Nanobody variants against a phosphotransferase IIB subunit

The target is the lactose/cellobiose-specific IIB subunit of a phosphotransferase system from Bacillota.

Target sequence: MKILIVCNAGMSTGIMQIKLQKCIESDGQKASVEAIPLTEIEQNLEGTDIILLGPQVRFAEDEIKRMTKNSIPVFSIDIQDFGLMRAENVWQQIKKELSKK

Starting nanobody, numbered sequentially rather than by an antibody scheme: QLQLQESGPGLVKPSETLSLTCTVSGGSVSEKGQVWGWIRQPPGKGLEWIGHIDSREDTFYNPSLENRVTISVDTSKNQFSLKLSSVTAADTAVYYCAREAVRTIRGRIELLYYRGQGTLVTVSS

Co-folded model of the target and the binder:
Amino acid sequence: MKILIVCNAGMSTGIMQIKLQKCIESDGQKASVEAIPLTEIEQNLEGTDIILLGPQVRFAEDEIKRMTKNSIPVFSIDIQDFGLMRAENVWQQIKKELSKK
Amino acid sequence: QLQLQESGPGLVKPSETLSLTCTVSGGSVSEKGQVWGWIRQPPGKGLEWIGHIDSREDTFYNPSLENRVTISVDTSKNQFSLKLSSVTAADTAVYYCAREAVRTIRGRIELLYYRGQGTLVTVSS
């Protein structure tokens, strides 16, 4: 599966990307976790299964849903889960969102 | 027309708190889909992002400053503010308030960025 994390570039985002990748692999699944800036969403949509928003770009959630015509699940990472690097909580939310299909 | 106007003291003593207000006209600080922020430019240096606040009043701060920064909003006055505590001479800069918003143009997310004219704050005895 392909997961996009939309965020400002930074150390916290890279740590979450790595931890989430490892968390998914530990759960026996294969995933590509990619972190991109907000302005690069359009060129990264092909094959994307879910979009996660870093807390700093949460303000853009409604516009991203509108741009994708709700064709891809979008949720904002909880601010505490992001700040405390709780990748397991993020992975549980991803599984919840993808099971709604 | 969106307009942002910084106001506050131009001189602050070391160890005190720098306090600035941004007055917004032609827009609303409570409108979703945008953030209200502060940036600064020390003399002879590039722009440094300080932080921003969204319509839910969640704040995000530059990690190098986060222990000293508070950004807040006053919706009744259509204003947002910056407090930077324990200032030193290194905090001397031109301070700008700013608005960042998004919209989709031709299927692409575009950032709409607007910055005030800036105000010089000098930290000196």

All structures and shifts in binding described here come from computation, not from experiment.

1. The starting design is the first reference. Q34Y changes a glutamine in the binder's CDR1 that only grazes target Phe59. The variant ranks better and becomes the reference. Tyr34 has no lasting target contact, but binder Trp49 now meets target Gly10 and Met11, while binder Asp58 loses its salt bridge to target Arg58. Any benefit from the tyrosine is probably indirect.

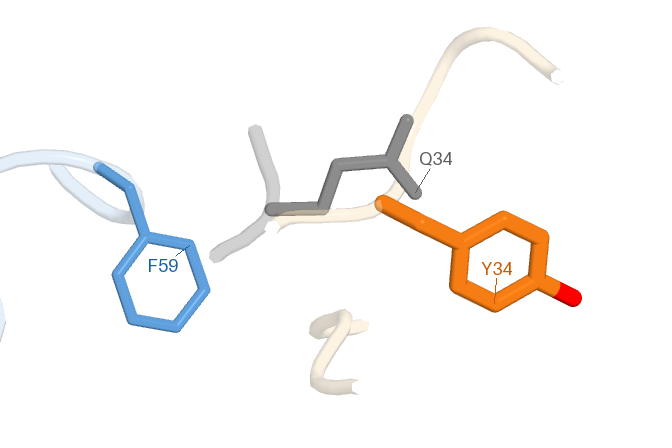
Q34Y near target Phe59, with the old side chain gray, the new one orange and target residues blue. Dashes in these pictures mark polar contacts in a single prediction; only those that persist from model to model count as bonds in the text.

2. F60E and Y61K replace two CDR2 aromatics, of which Phe60 rests on target Arg58 and Tyr61 brushes target Ile79. Predicted binding is far weaker, and the reference stands. The variant cannot be placed reliably on the target. Trading aromatic surface for charge may be the cause, but the two changes cannot be separated.

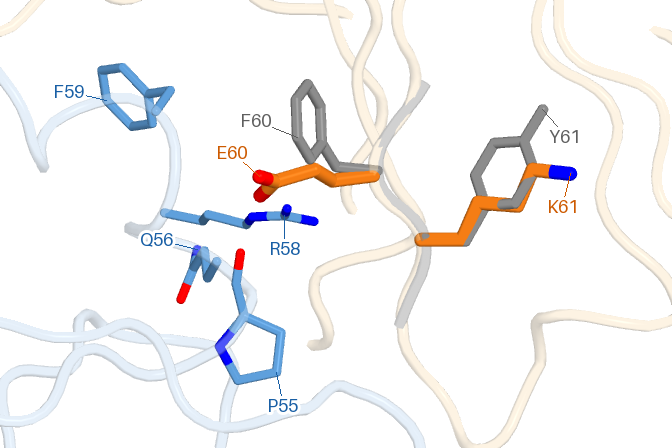
F60E and Y61K overlaid on the reference pose, with target Pro55, Gln56, Arg58 and Phe59.

3. E100I changes a CDR3 glutamate in marginal contact with target Phe59. This ranks better and is carried forward. Ile100 packs against Phe59 and the pose shifts: binder Trp49 leaves target Gly10 and Met11, and binder Asp54 forms a salt bridge with target Arg58. A hydrophobic side chain likely suits the aromatic ring's surroundings better than a carboxylate.

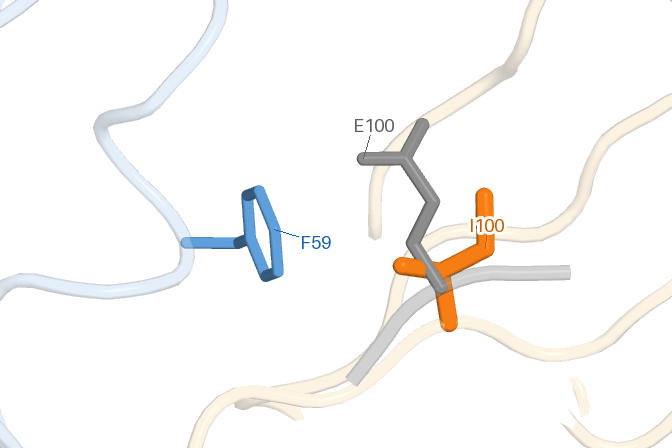
E100I beside target Phe59.

4. D58Q neutralizes a CDR2 aspartate that forms a salt bridge with target Arg58 and lies against target Ile79. The variant ranks worse, so Asp58 stays. Gln58 keeps the Ile79 contact and hydrogen bonds to Arg58, which suggests that a neutral hydrogen bond cannot make up for the charge pair.

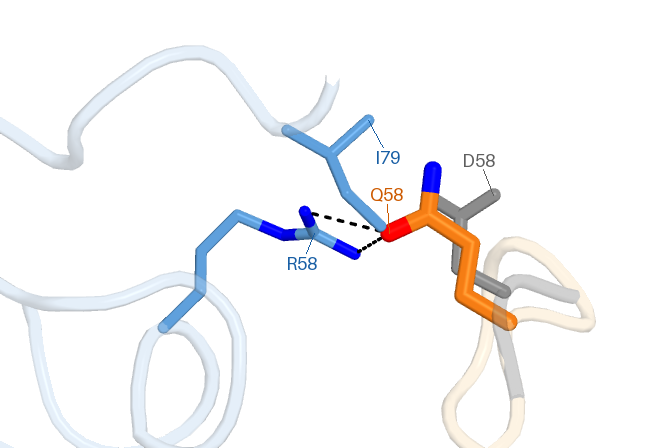
D58Q with target Arg58 and Ile79.

5. V102A shortens a CDR3 valine that touches target Phe59, Ala60 and Glu63. Predicted binding is stronger, making this the reference. Ala102 contacts only Ala60. Lost contacts do not explain a gain, though a smaller residue may let the loop settle more easily against the target helix.

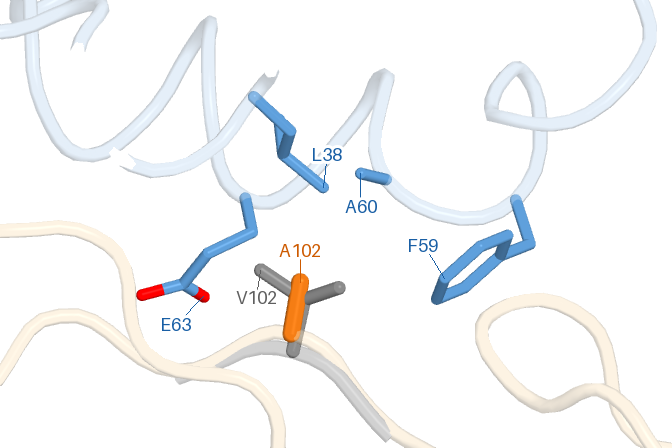
V102A among target Leu38, Phe59, Ala60 and Glu63.

6. Y34W in CDR1 comes with T104N in CDR3. Tyr34 skims target Phe59, while Thr104 hydrogen bonds to target Glu63 through both backbone and side chain and touches target Met67. The pair ranks far worse and is dropped. Trp34 makes no steady contact, and Asn104 keeps the backbone bond but lacks the side-chain one. Losing the hydroxyl may matter, as may the bulk of tryptophan.

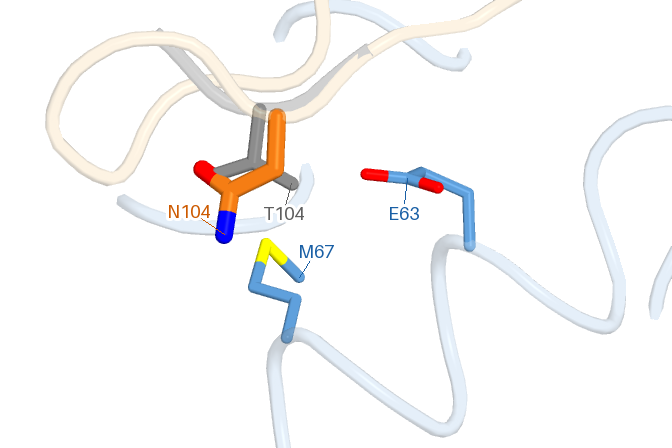
T104N with target Glu63 and Met67.

7. I100N puts an amide in place of the CDR3 isoleucine, which in this reference only lightly touches target Phe59. Predicted binding is much weaker, and Ile100 remains. Asn100 does pack on Phe59, but binder Asp54 loses its salt bridge to target Arg58. Hydrophobic character at position 100 may therefore support the wider pose more than the local contact.

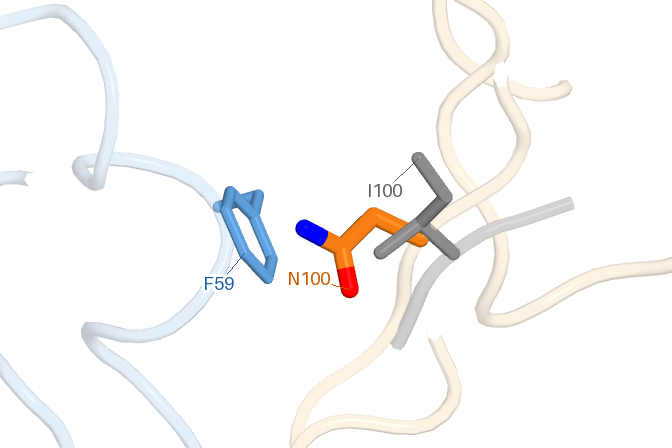
I100N beside target Phe59.

8. R56E reverses a CDR2 charge lying against the similarly positive target Arg58, and I109M changes a CDR3 residue resting on target Leu38, Ile41 and Met67. The variant ranks better, and both changes enter the reference. Glu56 replaces a likely repulsion with a salt bridge. Met109 contacts target Leu38, Ile41, Glu63 and Ile64, and its backbone hydrogen bonds to target Glu42. Either change could account for the gain.

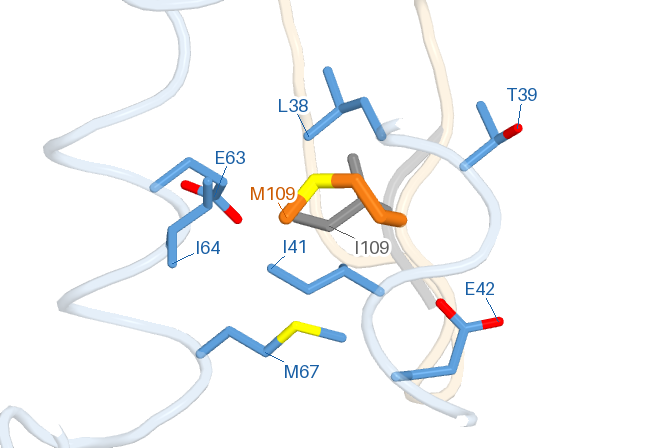
I109M among target Leu38, Ile41, Glu42, Glu63, Ile64 and Met67.

9. M109I restores isoleucine where the binder's methionine lies among target Leu38, Ile41, Glu63 and Ile64. Predicted binding weakens, so the reference holds. Ile109 reaches only target Leu38 and Met67, without the backbone bond to Glu42. Because binder Glu56 is still present, this comparison shows that methionine contributes on its own.

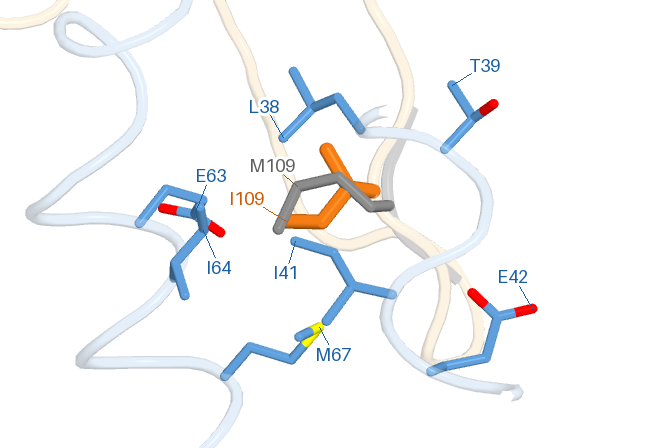
M109I among target Leu38, Ile41, Glu42, Glu63, Ile64 and Met67.

10. M109L offers leucine to the same largely hydrophobic patch. It ranks worse and is not kept. Leu109 touches target Leu38, Ile41, Ile64 and Met67, but misses Glu63 and the bond to Glu42. Hydrophobicity alone seems insufficient, and the flexible, unbranched methionine may fit while leaving the backbone placed to bond.

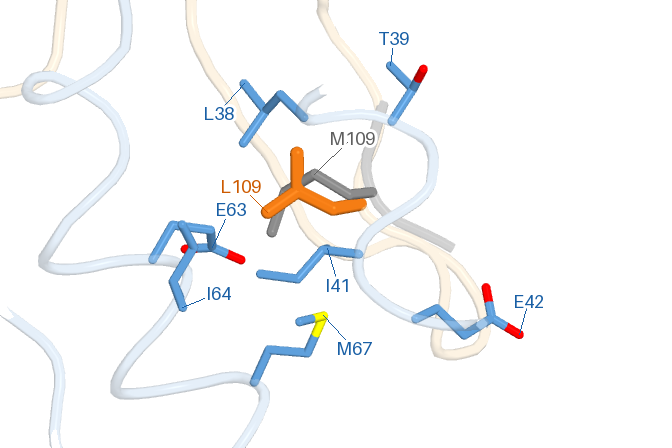
M109L among target Leu38, Ile41, Glu42, Glu63, Ile64 and Met67.

11. M109D swaps that methionine, with its contacts to target Leu38, Ile41 and Ile64, for a short acid. Predicted binding is far weaker, and Met109 stays. No dependable pose emerges. A carboxylate is probably costly to bury among these nonpolar residues, especially near the target's own Glu42 and Glu63.

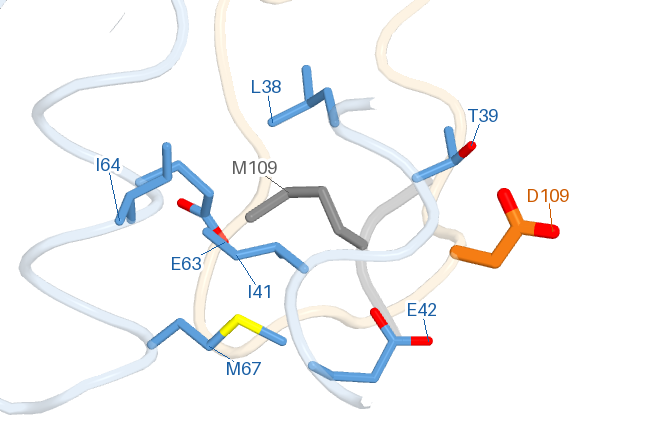
M109D overlaid on the reference pose, with target Leu38, Ile41, Glu42, Glu63, Ile64 and Met67.

12. I100S places a small polar residue where the CDR3 isoleucine grazes target Phe59. The variant ranks far worse and is set aside. Ser100 grazes the ring too. Binder Glu56 loses its salt bridge to target Arg58, although binder Arg108 gains one to target Glu42. As with asparagine, a polar residue here appears to disturb the CDR2 contacts.

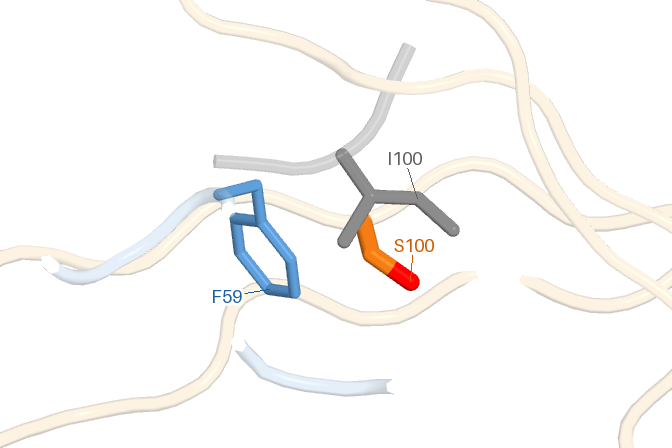
I100S beside target Phe59.

13. I100V and R103E alter two CDR3 residues in faint contact with target Phe59 and Glu63, respectively. Predicted binding is weaker, and neither is retained. Both new contacts remain faint, and binder Leu111 picks up target Thr39, so the contacts explain little. Reduced hydrophobic bulk or an acid near Glu63 could be responsible.

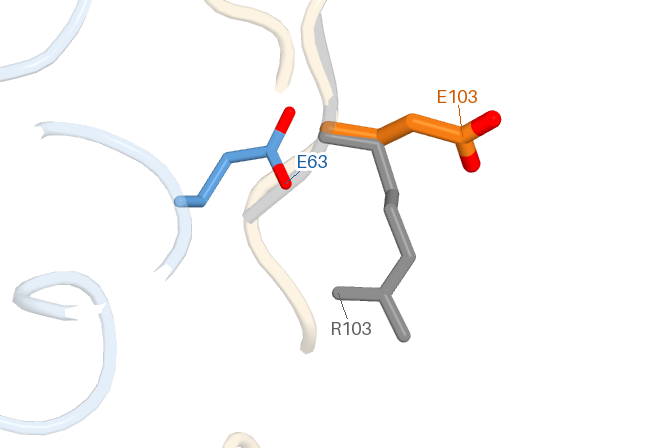
R103E near target Glu63.

14. A102K and G107Y enlarge two small CDR3 residues: Ala102 sits on target Ala60, and Gly107 just reaches target Glu42 and Met67. This ranks far worse, leaving the reference in place. The modelled pose is too uncertain to read. Lysine may crowd the helix, or the loop may need glycine's flexibility.

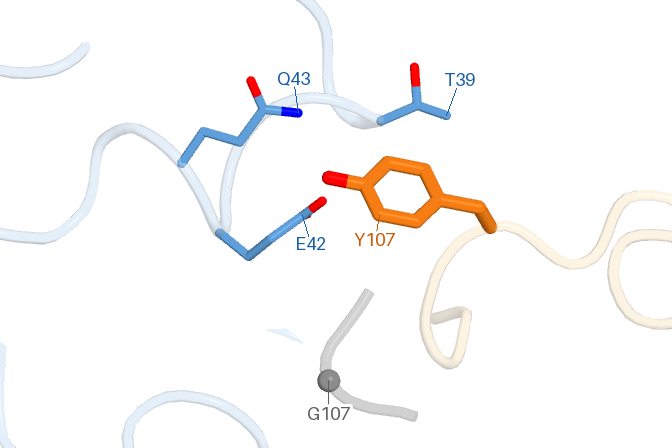
G107Y overlaid on the reference pose, with target Thr39, Glu42 and Gln43.

15. V35F in CDR1 and A102F in CDR3 add rings where the binder meets target Phe59 and Ala60, respectively. Predicted binding is much weaker, and both are discarded. There is no trustworthy pose. Crowding at position 102 would agree with variants 5 and 14, but Phe35 could also be at fault.

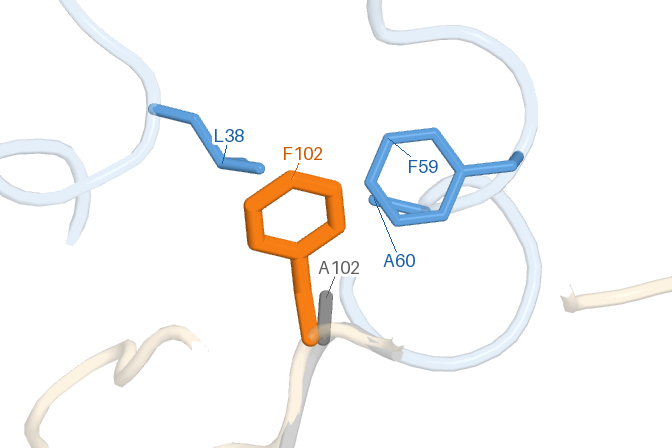
A102F overlaid on the reference pose, with target Leu38, Phe59 and Ala60.

16. D54T removes a CDR2 acid that forms a salt bridge with target Arg58. The result ranks worse, so Asp54 is retained. Thr54 has no stable target contact, and binder Glu56 and Asp58 stop packing against the arginine. Asp54 likely helps hold Arg58 within the acidic cluster.

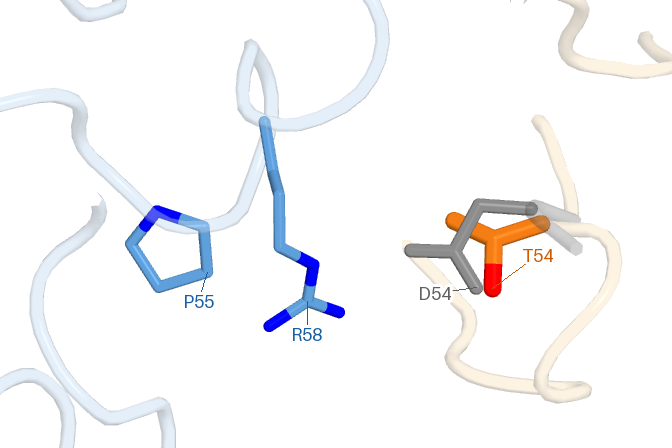
D54T with target Pro55 and Arg58.

17. V35A trims the CDR1 valine that lies against target Phe59. Predicted binding is about the same, and the reference keeps valine. Ala35 still touches Phe59, binder Ile100 now packs there too, and binder His52 hydrogen bonds to the backbone of target Gln56. These adjustments may offset the lost bulk.

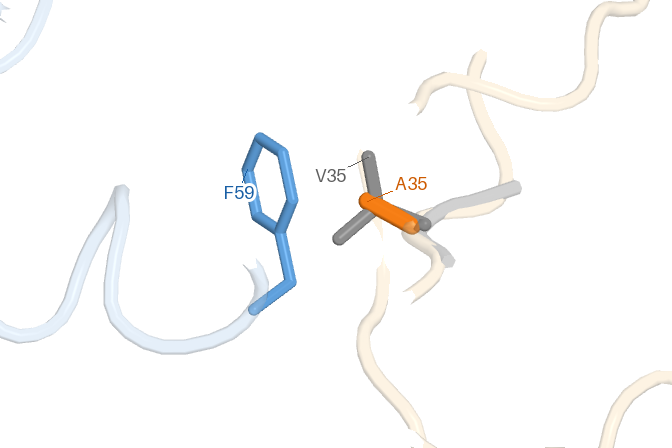
V35A beside target Phe59.

18. L111W enlarges a CDR3 leucine that also rests on target Phe59. The variant ranks worse and is not adopted. Trp111 spreads across target Leu38, Val57 and Phe59. The broader contact does not explain the decline, though fitting the large ring may strain the loop.

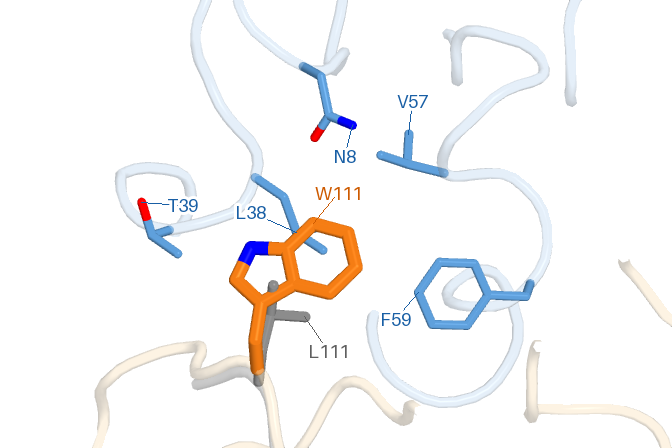
L111W among target Asn8, Leu38, Thr39, Val57 and Phe59.

The best design overall is variant 8, which carries Q34Y, R56E, E100I, V102A and I109M. It ranks far better than the start, and its interface is predicted with confidence.

Final sequence: QLQLQESGPGLVKPSETLSLTCTVSGGSVSEKGYVWGWIRQPPGKGLEWIGHIDSEEDTFYNPSLENRVTISVDTSKNQFSLKLSSVTAADTAVYYCARIAARTIRGRMELLYYRGQGTLVTVSS

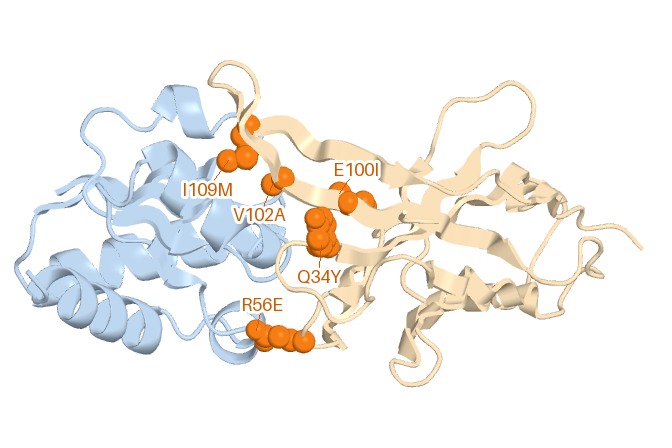
The final complex, with the target pale blue, the binder pale orange and side chains that differ from the start as orange spheres.

The predictions favor a binder that surrounds target Arg58 with acids, here Asp54, Glu56 and Asp58 in CDR2. Neutral replacements at 54 or 58 rank worse. Alongside them, the binder's aromatic Phe60 covers target Pro55, Gln56 and Ile79.

Around target Phe59 and Ala60, the predictions favor nonpolar binder side chains of modest size: valine or alanine at 35, isoleucine at 100, alanine at 102 and leucine at 111. Methionine is preferred at binder position 109, facing target Leu38, Ile41 and Ile64, while binder Thr104 supplies hydrogen bonds to target Glu63. Binder Tyr34, like Ile100, is favored despite little direct contact.

The changes to avoid in the binder are polar residues at 100, an acid at 109 and tryptophan at 111. Bulk at 102 or 107, charges at 60 and 61, and loss of Thr104 also look unfavorable, although that evidence comes mostly from paired changes.